Nanobody mutations at a helical surface of BetI

The nanobody covers a mostly helical surface of BetI, a transcriptional regulator from Chromohalobacter. Charged side chains line this surface, and between its helices lies a recess rich in aromatic and aliphatic residues.

Target: MEPETRKRTIIEATLKCVTRYGHAGTTMTRVAREAGASIGLVSHYFQSKESLMLAAYQELTEQLRRESDQRDAALECSARERLTLMIRSAFKSEIFNQQVLASWVGFWSAAVATPSLASLNRKLYEEYREEMQSLVEALATEEGRVIDSKGIARILTALVDGYWLEWALDPEAFKVEEALQDSLEIAERLLRD

Starting nanobody: QVQLVESGGGSVQAGGSLRLSCAASGNIRYVRYMGWFRQGPGKEREGVASIRILDGKTYYTDSVKGRFTISQDNAKNTIYLQMNSLKPEDTAMYFCAGRKIVVNPGGPPVSNVYWGRGTQVTVSS

Predicted complex (target, then binder):
């Protein structure tokens, strides 16, 4: 087996462990078992739990990008249509489910305690808010509007994160359809200002 | 965020060849697809060819299959469109497009499309 294939198998095993056991429950022993590898082999490629968690976090973000890549983009879609699709996709069962949300909570927990994961998380959020701002700027240009695109990007990012966290902690806190409609309505109100 | 600059357009006789280039710069880290679109006189913009950056998988509209080839040079962040056996119907403004996909730990992916200014291709009979 190629070294890169072995590394990837171990990273995927780590992601499964974080999803199943959370951050605290993810151990080198459990990762090795999930990967079908010895603890020695895992330690050969990843010297610490920190390095495993960092690699797994990066893999999780890449998997989400690949899932988005598998849909043909309608390049003739307006920025408003793309924003609406993004909001709707936030609440689709492929993303908005207990397994995915539990994995994010696990990585957020690790990031609070681990500087390298905190740094990765900060970079991902900065890039995300910048790209969201660009989407809103495109909408403003297409519709001939002057709007606070940076503010809107900040608010929409926080709103979706808030619904994700609240639901992860209590799936009975609200119906998914209600959160979706709230988010669409708030976005529309922000765009009208 | 992402700048796309096309080059290589021009005039050619039917049956001739042209090679278009599109260089990407700026914040290109998560550009996942790049491709070519064209808009002929009085027509709507249509897709011509695209390439998935990660693995190089290519896609072509039927009217150019066998005649056009899209390729990439990731070291230069550049894609190319080799256009052979050109026909007057291929006359159009050719646009480079790039699709960028960004994710965060707790949110849905954000997808944006970036466009170049276009390069004119004219095929005389």
């Amino acid at each position: 087996m190629e070294p890169e294939t072995r590394k990837r198998t171990i990273i995927e095993a780590t992601l499964k462990c974080v999803t199943r056991y959370g951050h605290a429950g993810t151990t080198m022993t459990r990762v090795a078992r999930e990967a079908g590898a010895s603890i020695g082999l895992v330690s050969h490629y990843f010297q610490s739990k920190e390095s495993l968690m960092l690699a797994a976090y990066q893999e999780l973000t890449e998997q989400l990008r690949r899932e988005s890549d598998q849909r043909d983009a309608a390049l003739e879609c307006s920025a408003r249509e793309r924003l609406t699709l993004m909001i709707r996709s936030a609440f689709k069962s492929e993303i908005f489910n207990q397994q995915v949300l539990a994995s994010w909570v696990g990585f957020w927990s690790a990031a609070v305690a681990t500087p390298s994961l905190a740094s990765l998380n900060r970079k991902l959020y900065e890039e995300y808010r910048e790209e969201m701002q660009s989407l809103v700027e495109a909408l403003a240009t297409e519709e001939g509007r002057v709007i606070d695109s940076k503010g809107i990007a900040r608010i929409l990012t926080a709103l979706v994160d808030g619904y994700w966290l609240e639901w992860a902690l209590d799936p009975e806190a609200f119906k998914v359809e209600e959160a979706l409609q709230d988010s669409l309505e708030i976005a529309e109100r922000l765009l009208r200002d | 965020q992402v700048q796309l600059v096309e080059s290589g357009g021009g005039s050619v006789q039917a049956g001739g060849s042209l090679r278009l280039s599109c260089a990407a710069s700026g914040n290109i880290r998560y550009v996942r697809y790049m491709g070519w679109f064209r808009q002929g006189p009085g027509k709507e913009r249509e897709g011509v060819a695209s390439i998935r950056i990660l693995d190089g998988k290519t896609y072509y509209t039927d009217s150019v299959k066998g005649r056009f080839t899209i390729s990439q040079d990731n070291a230069k962040n550049t894609i190319y469109l080799q256009m052979n056996s050109l026909k007057p119907e291929d006359t159009a403004m050719y646009f480079c497009a790039g699709r960028k996909i960004v994710v965060n730990p707790g949110g849905p992916p954000v997808s944006n499309v970036y466009w170049g200014r276009g390069t004119q291709v004219t095929v005389s009979s």

Numbering runs sequentially along each chain, without an antibody scheme. At the outset, the binder's CDR3 reaches in among target W104, Y125 and Y128 and bonds to target E131, while CDR1 lies near target R65 and D69. All structures and changes in binding described here are computed, and none has been checked by experiment. Each step mutates the binder and is compared with the baseline, the best design up to that point.

Step 1. P105R with V113I scores far below the starting design. In CDR3, P105 sits against target Y57, W104, L124 and Y125, and V113 rests on target L75. The variant cannot be placed reliably. A long, charged arginine plausibly suits the aromatic recess poorly, but its effect cannot be separated from that of I113.

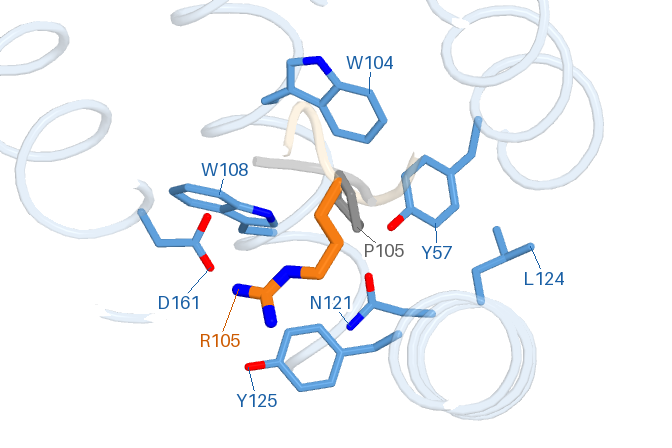
P105R near target W104, L124 and Y125, with the old side chain in gray, the new one in orange and target residues in blue. Here and below, any dashes link polar atoms that lie close in one sampled model; the text counts only contacts that most of the models share.

Step 2. S111F and N112H send computed binding sharply down. In CDR3, S111 only grazes target R82, but N112 hydrogen-bonds to both the side chain and backbone of target E131. No dependable complex emerges. The rings may crowd the loop or disturb those bonds.

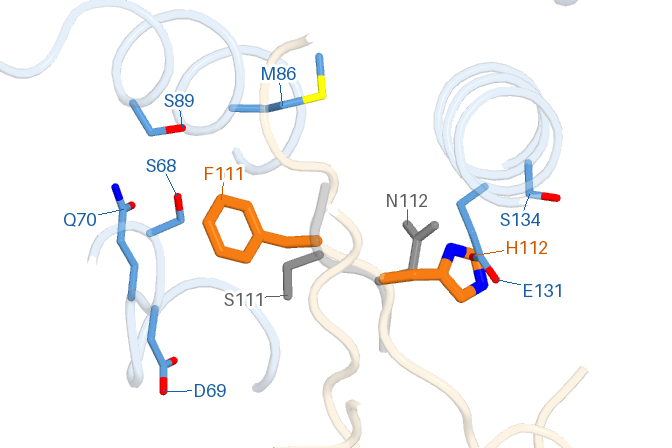
N112H and S111F with target Q70, M86, E131 and S134.

Step 3. G106H, V110L and Y114L, all in CDR3, come out far behind in the prediction. G106 lies at the edge of contact with target W104, D161 and W164; V110 nestles among target Y128, E131, M132 and L135; Y114 bonds to E131. The variant's placement is uncertain, though tight space and a missing hydroxyl are both possible causes.

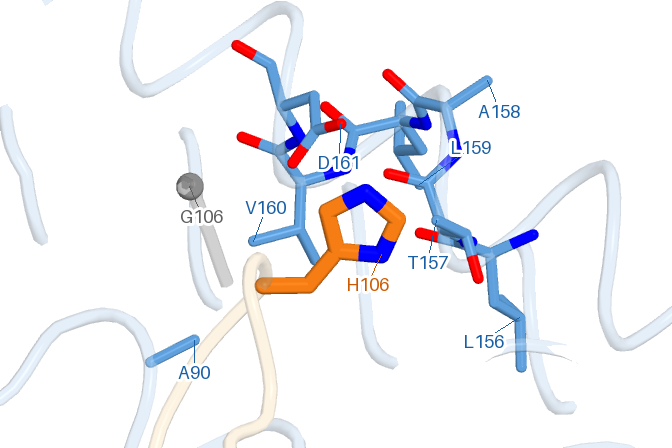
G106H laid onto the earlier design's pose, near target A90, V160 and D161.

Step 4. P108N is predicted to boost binding and becomes the baseline. The CDR3 proline touches target M86 and A90 and bonds to target Y128 through its backbone. Asparagine keeps those neighbors, reaches target W164, and hydrogen-bonds to Y128 and the backbone of A90. A small amide appears to satisfy polar groups within the recess, outweighing the loss of a salt bridge between binder R32 and target E62.

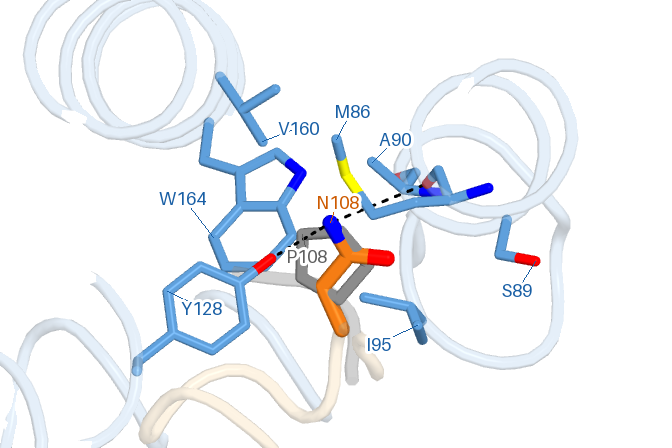
P108N among target M86, A90, Y128 and W164.

Step 5. P105F is inferior by the score and is dropped. Proline contacts target Y57, L124 and Y125; phenylalanine keeps Y57 but trades the other two for L60, T61, W104 and F107. The ring finds hydrophobic company, so the cost may lie in leaving the L124 and Y125 wall or losing proline's restraint on the loop.

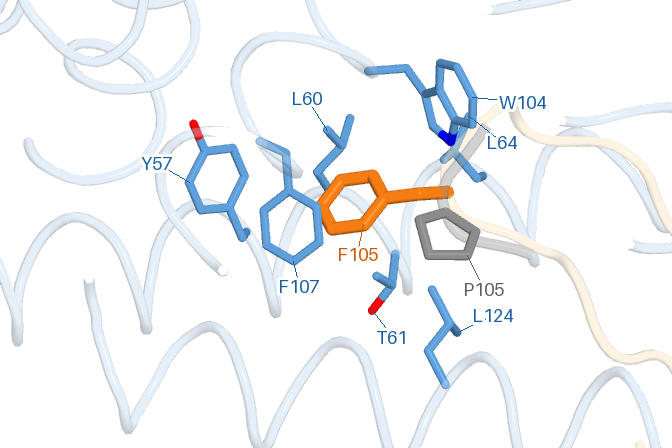
P105F with target Y57, L60, W104, F107 and L124.

Step 6. L54D and Y59I, both in CDR2, score about level with the baseline, which stays. L54 merely brushes target R66, whereas D54 forms a salt bridge with target R65. Position 59 has no lasting contact either way. The new ion pair brings no evident net gain, perhaps because exposed charges are already well solvated.

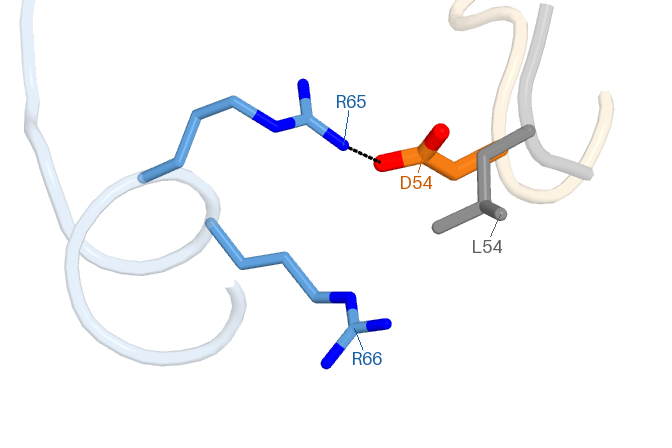
L54D beside target R65 and R66.

Step 7. R32Y with Y33L scores well below the baseline. In CDR1, R32 forms a salt bridge with target D69 despite the nearby positive charge of target R65, and Y33 lightly touches target D69 and R71. The variant has no trustworthy docking position. Less polar side chains may be a poor match for this charged patch.

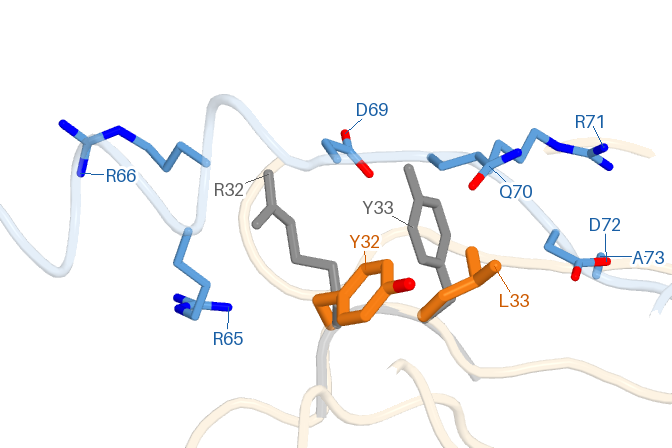
R32Y and Y33L laid onto the earlier design's pose, near target R65, D69 and R71.

Step 8. With Y114F alone, computed binding goes down, and tyrosine is kept. Y114 hydrogen-bonds to target E131, while phenylalanine makes no sustained contact. Since only the hydroxyl is removed, that bond is the likely difference. New contacts elsewhere, including binder F37 against target L75, do not compensate.

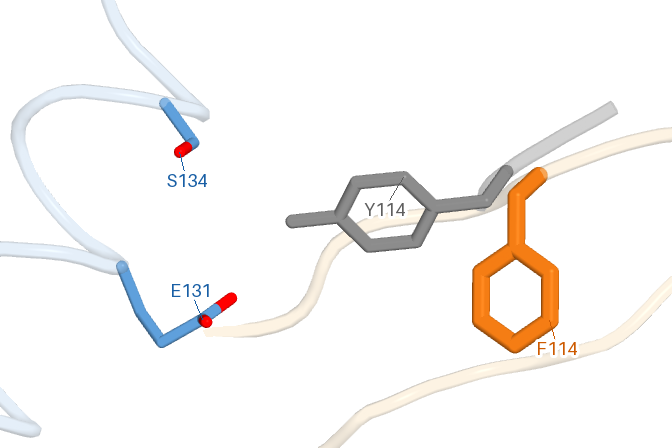
Y114F next to target E131 and S134.

Step 9. N104G, P105F and N112T together are far inferior by the score. Binder N104 lies against target Y125, Y128 and W164, which glycine largely abandons. F105 again leaves Y125, and T112 keeps a bond to target E131 but loses the one to its backbone. Binder N108 also loses its bond to target A90. The loop's tip seems less well seated, though no one mutation can be blamed.

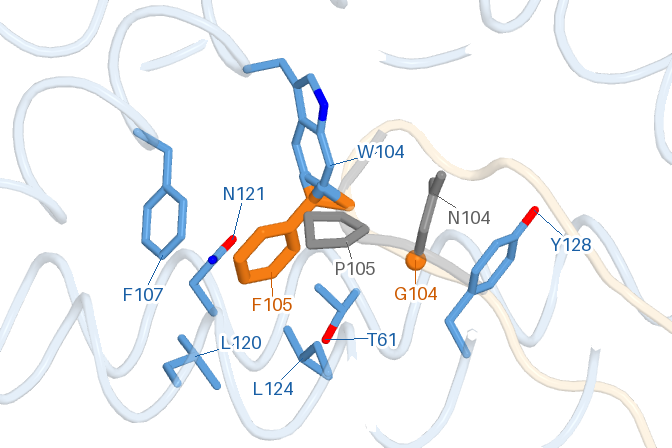
P105F and N104G with target W104, F107, L124 and Y128.

Step 10. Y59L and Y114R are predicted to diminish binding greatly. Y59 has no regular partner on the target, while Y114 bonds to target E131. Arginine could in principle pair with that glutamate, yet no convincing complex forms in the model. Opposite charge evidently does not guarantee a fit, although Y59L may contribute.

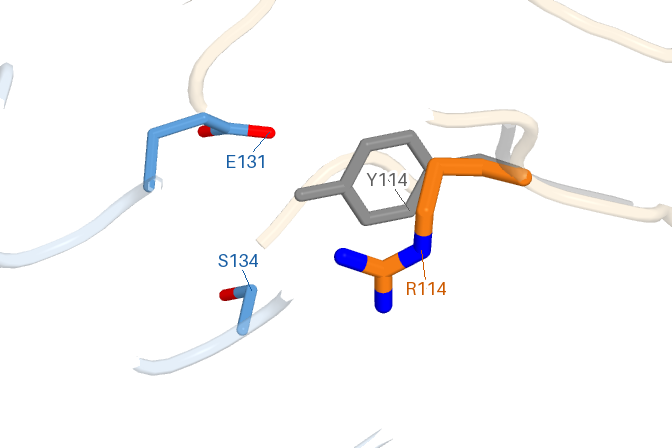
Y114R laid onto the earlier design's pose, beside target E131 and S134.

Step 11. R29E, R99S and P105V fall far behind in the prediction. R29 in CDR1 forms a salt bridge with target E127, R99 in CDR3 leans on target D72, and P105 fills the recess. The binding mode becomes uncertain. Removing positive charge near two acidic residues could hurt, as could replacing the proline.

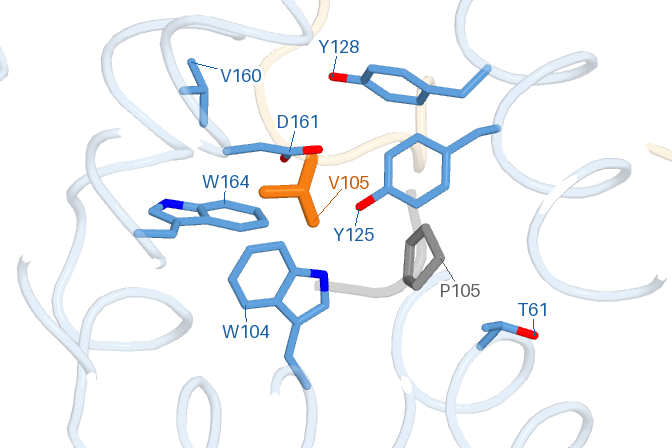
P105V laid onto the earlier design's pose, among target W104, Y125 and Y128.

Step 12. R32E, Y33E and N112T score above the baseline and are all carried forward. Position 32 gives up its salt bridge with target D69 and lies against target R71. E33 reaches target L75, where tyrosine had only faint contacts with D69 and R71. T112 preserves both kinds of bond to target E131, and binder N104 gains a hydrogen bond to target D161. Threonine evidently can do asparagine's job here, but the contacts do not show which mutation drives the gain.

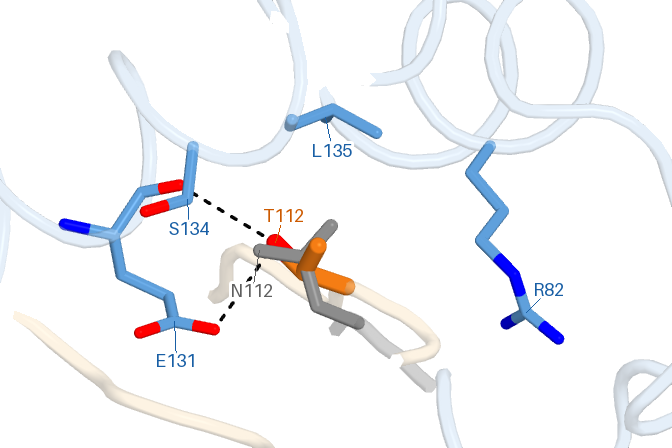
N112T with target E131, S134 and L135.

Step 13. P105F with N108P drives computed binding steeply down. F105 spreads toward target Y57, L60 and T61 and again loses Y125. The restored P108 touches target M86 and A90 but gives up W164, and binder N104 loses its bond to target D161. The result agrees with steps 4 and 5, which favor asparagine at 108 and proline at 105.

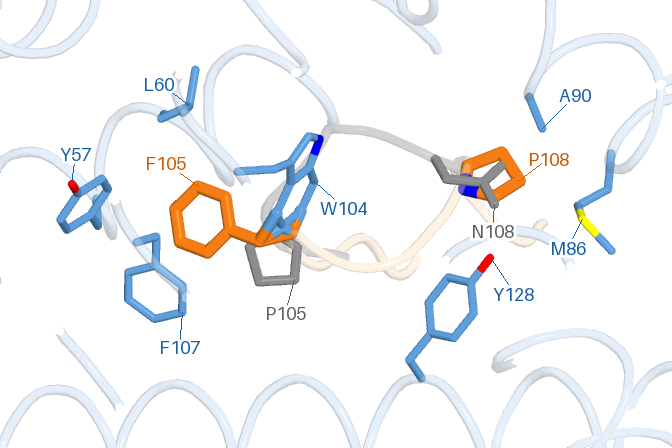
P105F and N108P with target Y57, M86, A90, W104 and Y128.

Step 14. R99S, P105T and Y114A score far below the baseline. R99 now bonds to the backbone of target R71 and A73, P105 contacts the aromatic recess, and Y114 bonds to target E131 and S134. The variant is not placed with any certainty, plausibly because separate anchors along CDR3 change at once.

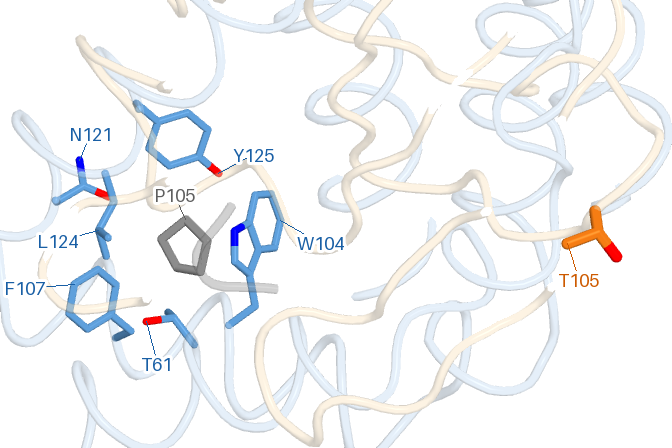
P105T laid onto the earlier design's pose, near target W104, F107, L124 and Y125.

Step 15. E33L, K100S and T112I come out a long way behind in the prediction. E33 touches target L75, K100 in CDR3 forms a salt bridge with target E131, and T112 hydrogen-bonds to the same glutamate. No reliable arrangement results. Serine lacks lysine's charge and reach, and isoleucine lacks threonine's hydroxyl, so E131 probably loses partners.

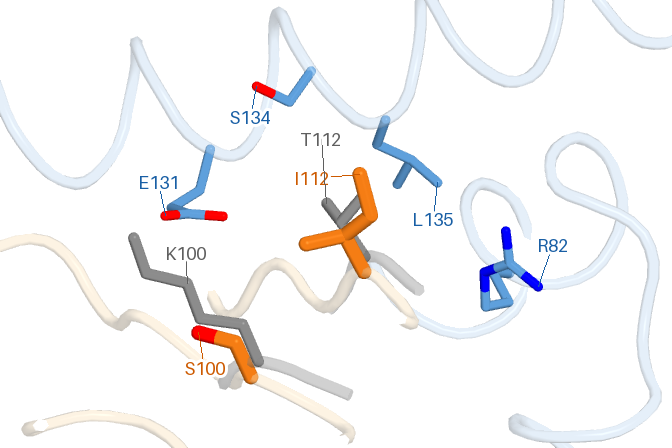
T112I and K100S near target E131, S134 and L135.

Step 16. P109L and S111G are predicted to diminish binding markedly. In CDR3, P109 contacts target Q70 and S89, while leucine turns toward R65 and S68. Glycine drops the hydrogen bond from S111 to target R82, and both new residues bond to target Q70 through their backbones. Binder N104 and N108 lose target D161 and A90 respectively, suggesting that the loop shifts.

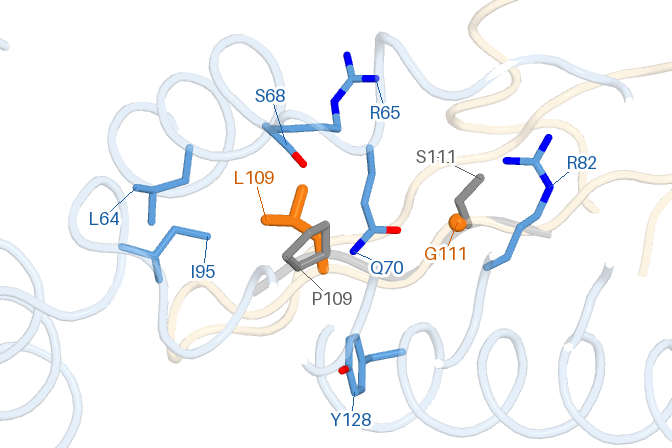
P109L and S111G with target R65, S68, Q70 and R82.

Step 17. E32R with P109A is superior by the score and becomes the baseline. The restored R32 leaves target R71, forms a salt bridge with target E62 and rests against D69. A109 gives up proline's contacts and only skims target S68, M86 and Y128, while binder N108 regains its bond to the backbone of target A90. Either the ion pair or a more accommodating loop could explain the gain.

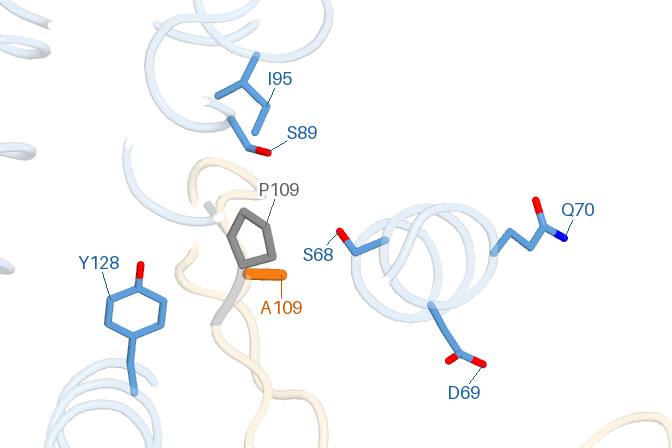
P109A near target S68, Q70, S89 and Y128.

Step 18. With I101L and V113F, computed binding drops heavily, and neither is kept. Both CDR3 positions retain their neighbors: L101 adds target R65 to S68, D69 and D72, and F113 adds target A74 to L75 and R82. However, binder N108 and T112 lose their bonds to the backbone of target A90 and L135, and binder R52 loses its salt bridge with D69. The altered shapes may nudge the binder out of register.

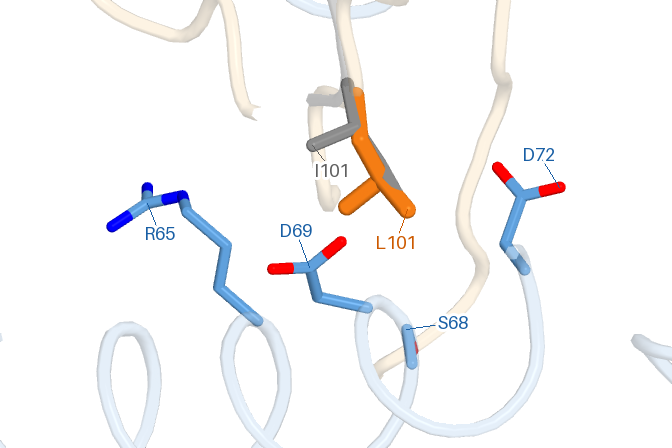
I101L with target R65, S68, D69 and D72.

The best design is the one from step 17, carrying Y33E, P108N, P109A and N112T. It scores far above the start, and its interface is modeled with confidence.

Final nanobody: QVQLVESGGGSVQAGGSLRLSCAASGNIRYVREMGWFRQGPGKEREGVASIRILDGKTYYTDSVKGRFTISQDNAKNTIYLQMNSLKPEDTAMYFCAGRKIVVNPGGNAVSTVYWGRGTQVTVSS

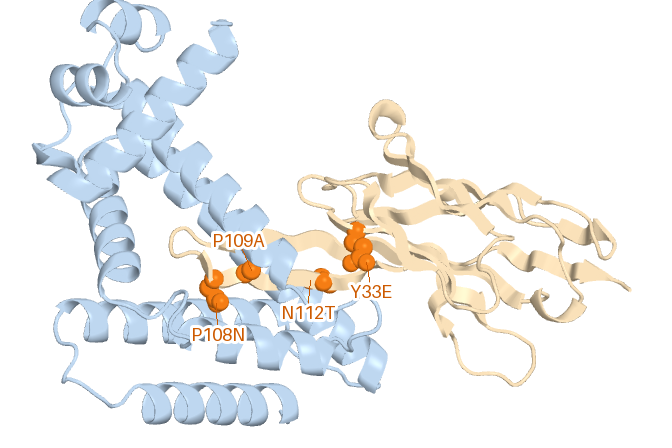
The whole final complex, with the target in pale blue, the binder in pale orange and side chains that differ from the start as orange spheres.

For this target, the predictions favor a CDR3 that fits the recess closely and supplies well-placed hydrogen bonds. Single mutations give the firmest evidence: asparagine over proline at binder position 108, facing target A90, Y128 and W164; proline over phenylalanine at 105, against target L124 and Y125; and tyrosine over phenylalanine at 114, bonding to target E131.

The remaining preferences are inferred from contacts and combined mutations. Target E131 is best surrounded by polar partners, with K100 and threonine or asparagine at 112 joining Y114. Binder N104 lies against the recess's aromatic rings, compact aliphatic residues at 101, 102, 103, 110 and 113 cover the surrounding surface, and S111 bonds to target D72 and R82. Alanine suffices at 109. Binder R32, R52 and R99 meet the acidic target residues E62, D69 and D72, although the charge at 32 appears negotiable, and E33 is accommodated beside target L75.

The predictions argue against replacing P105, stripping polar groups from around target E131, and adding bulk to CDR3 merely to touch more surface. An extra peripheral salt bridge offers no clear computed benefit.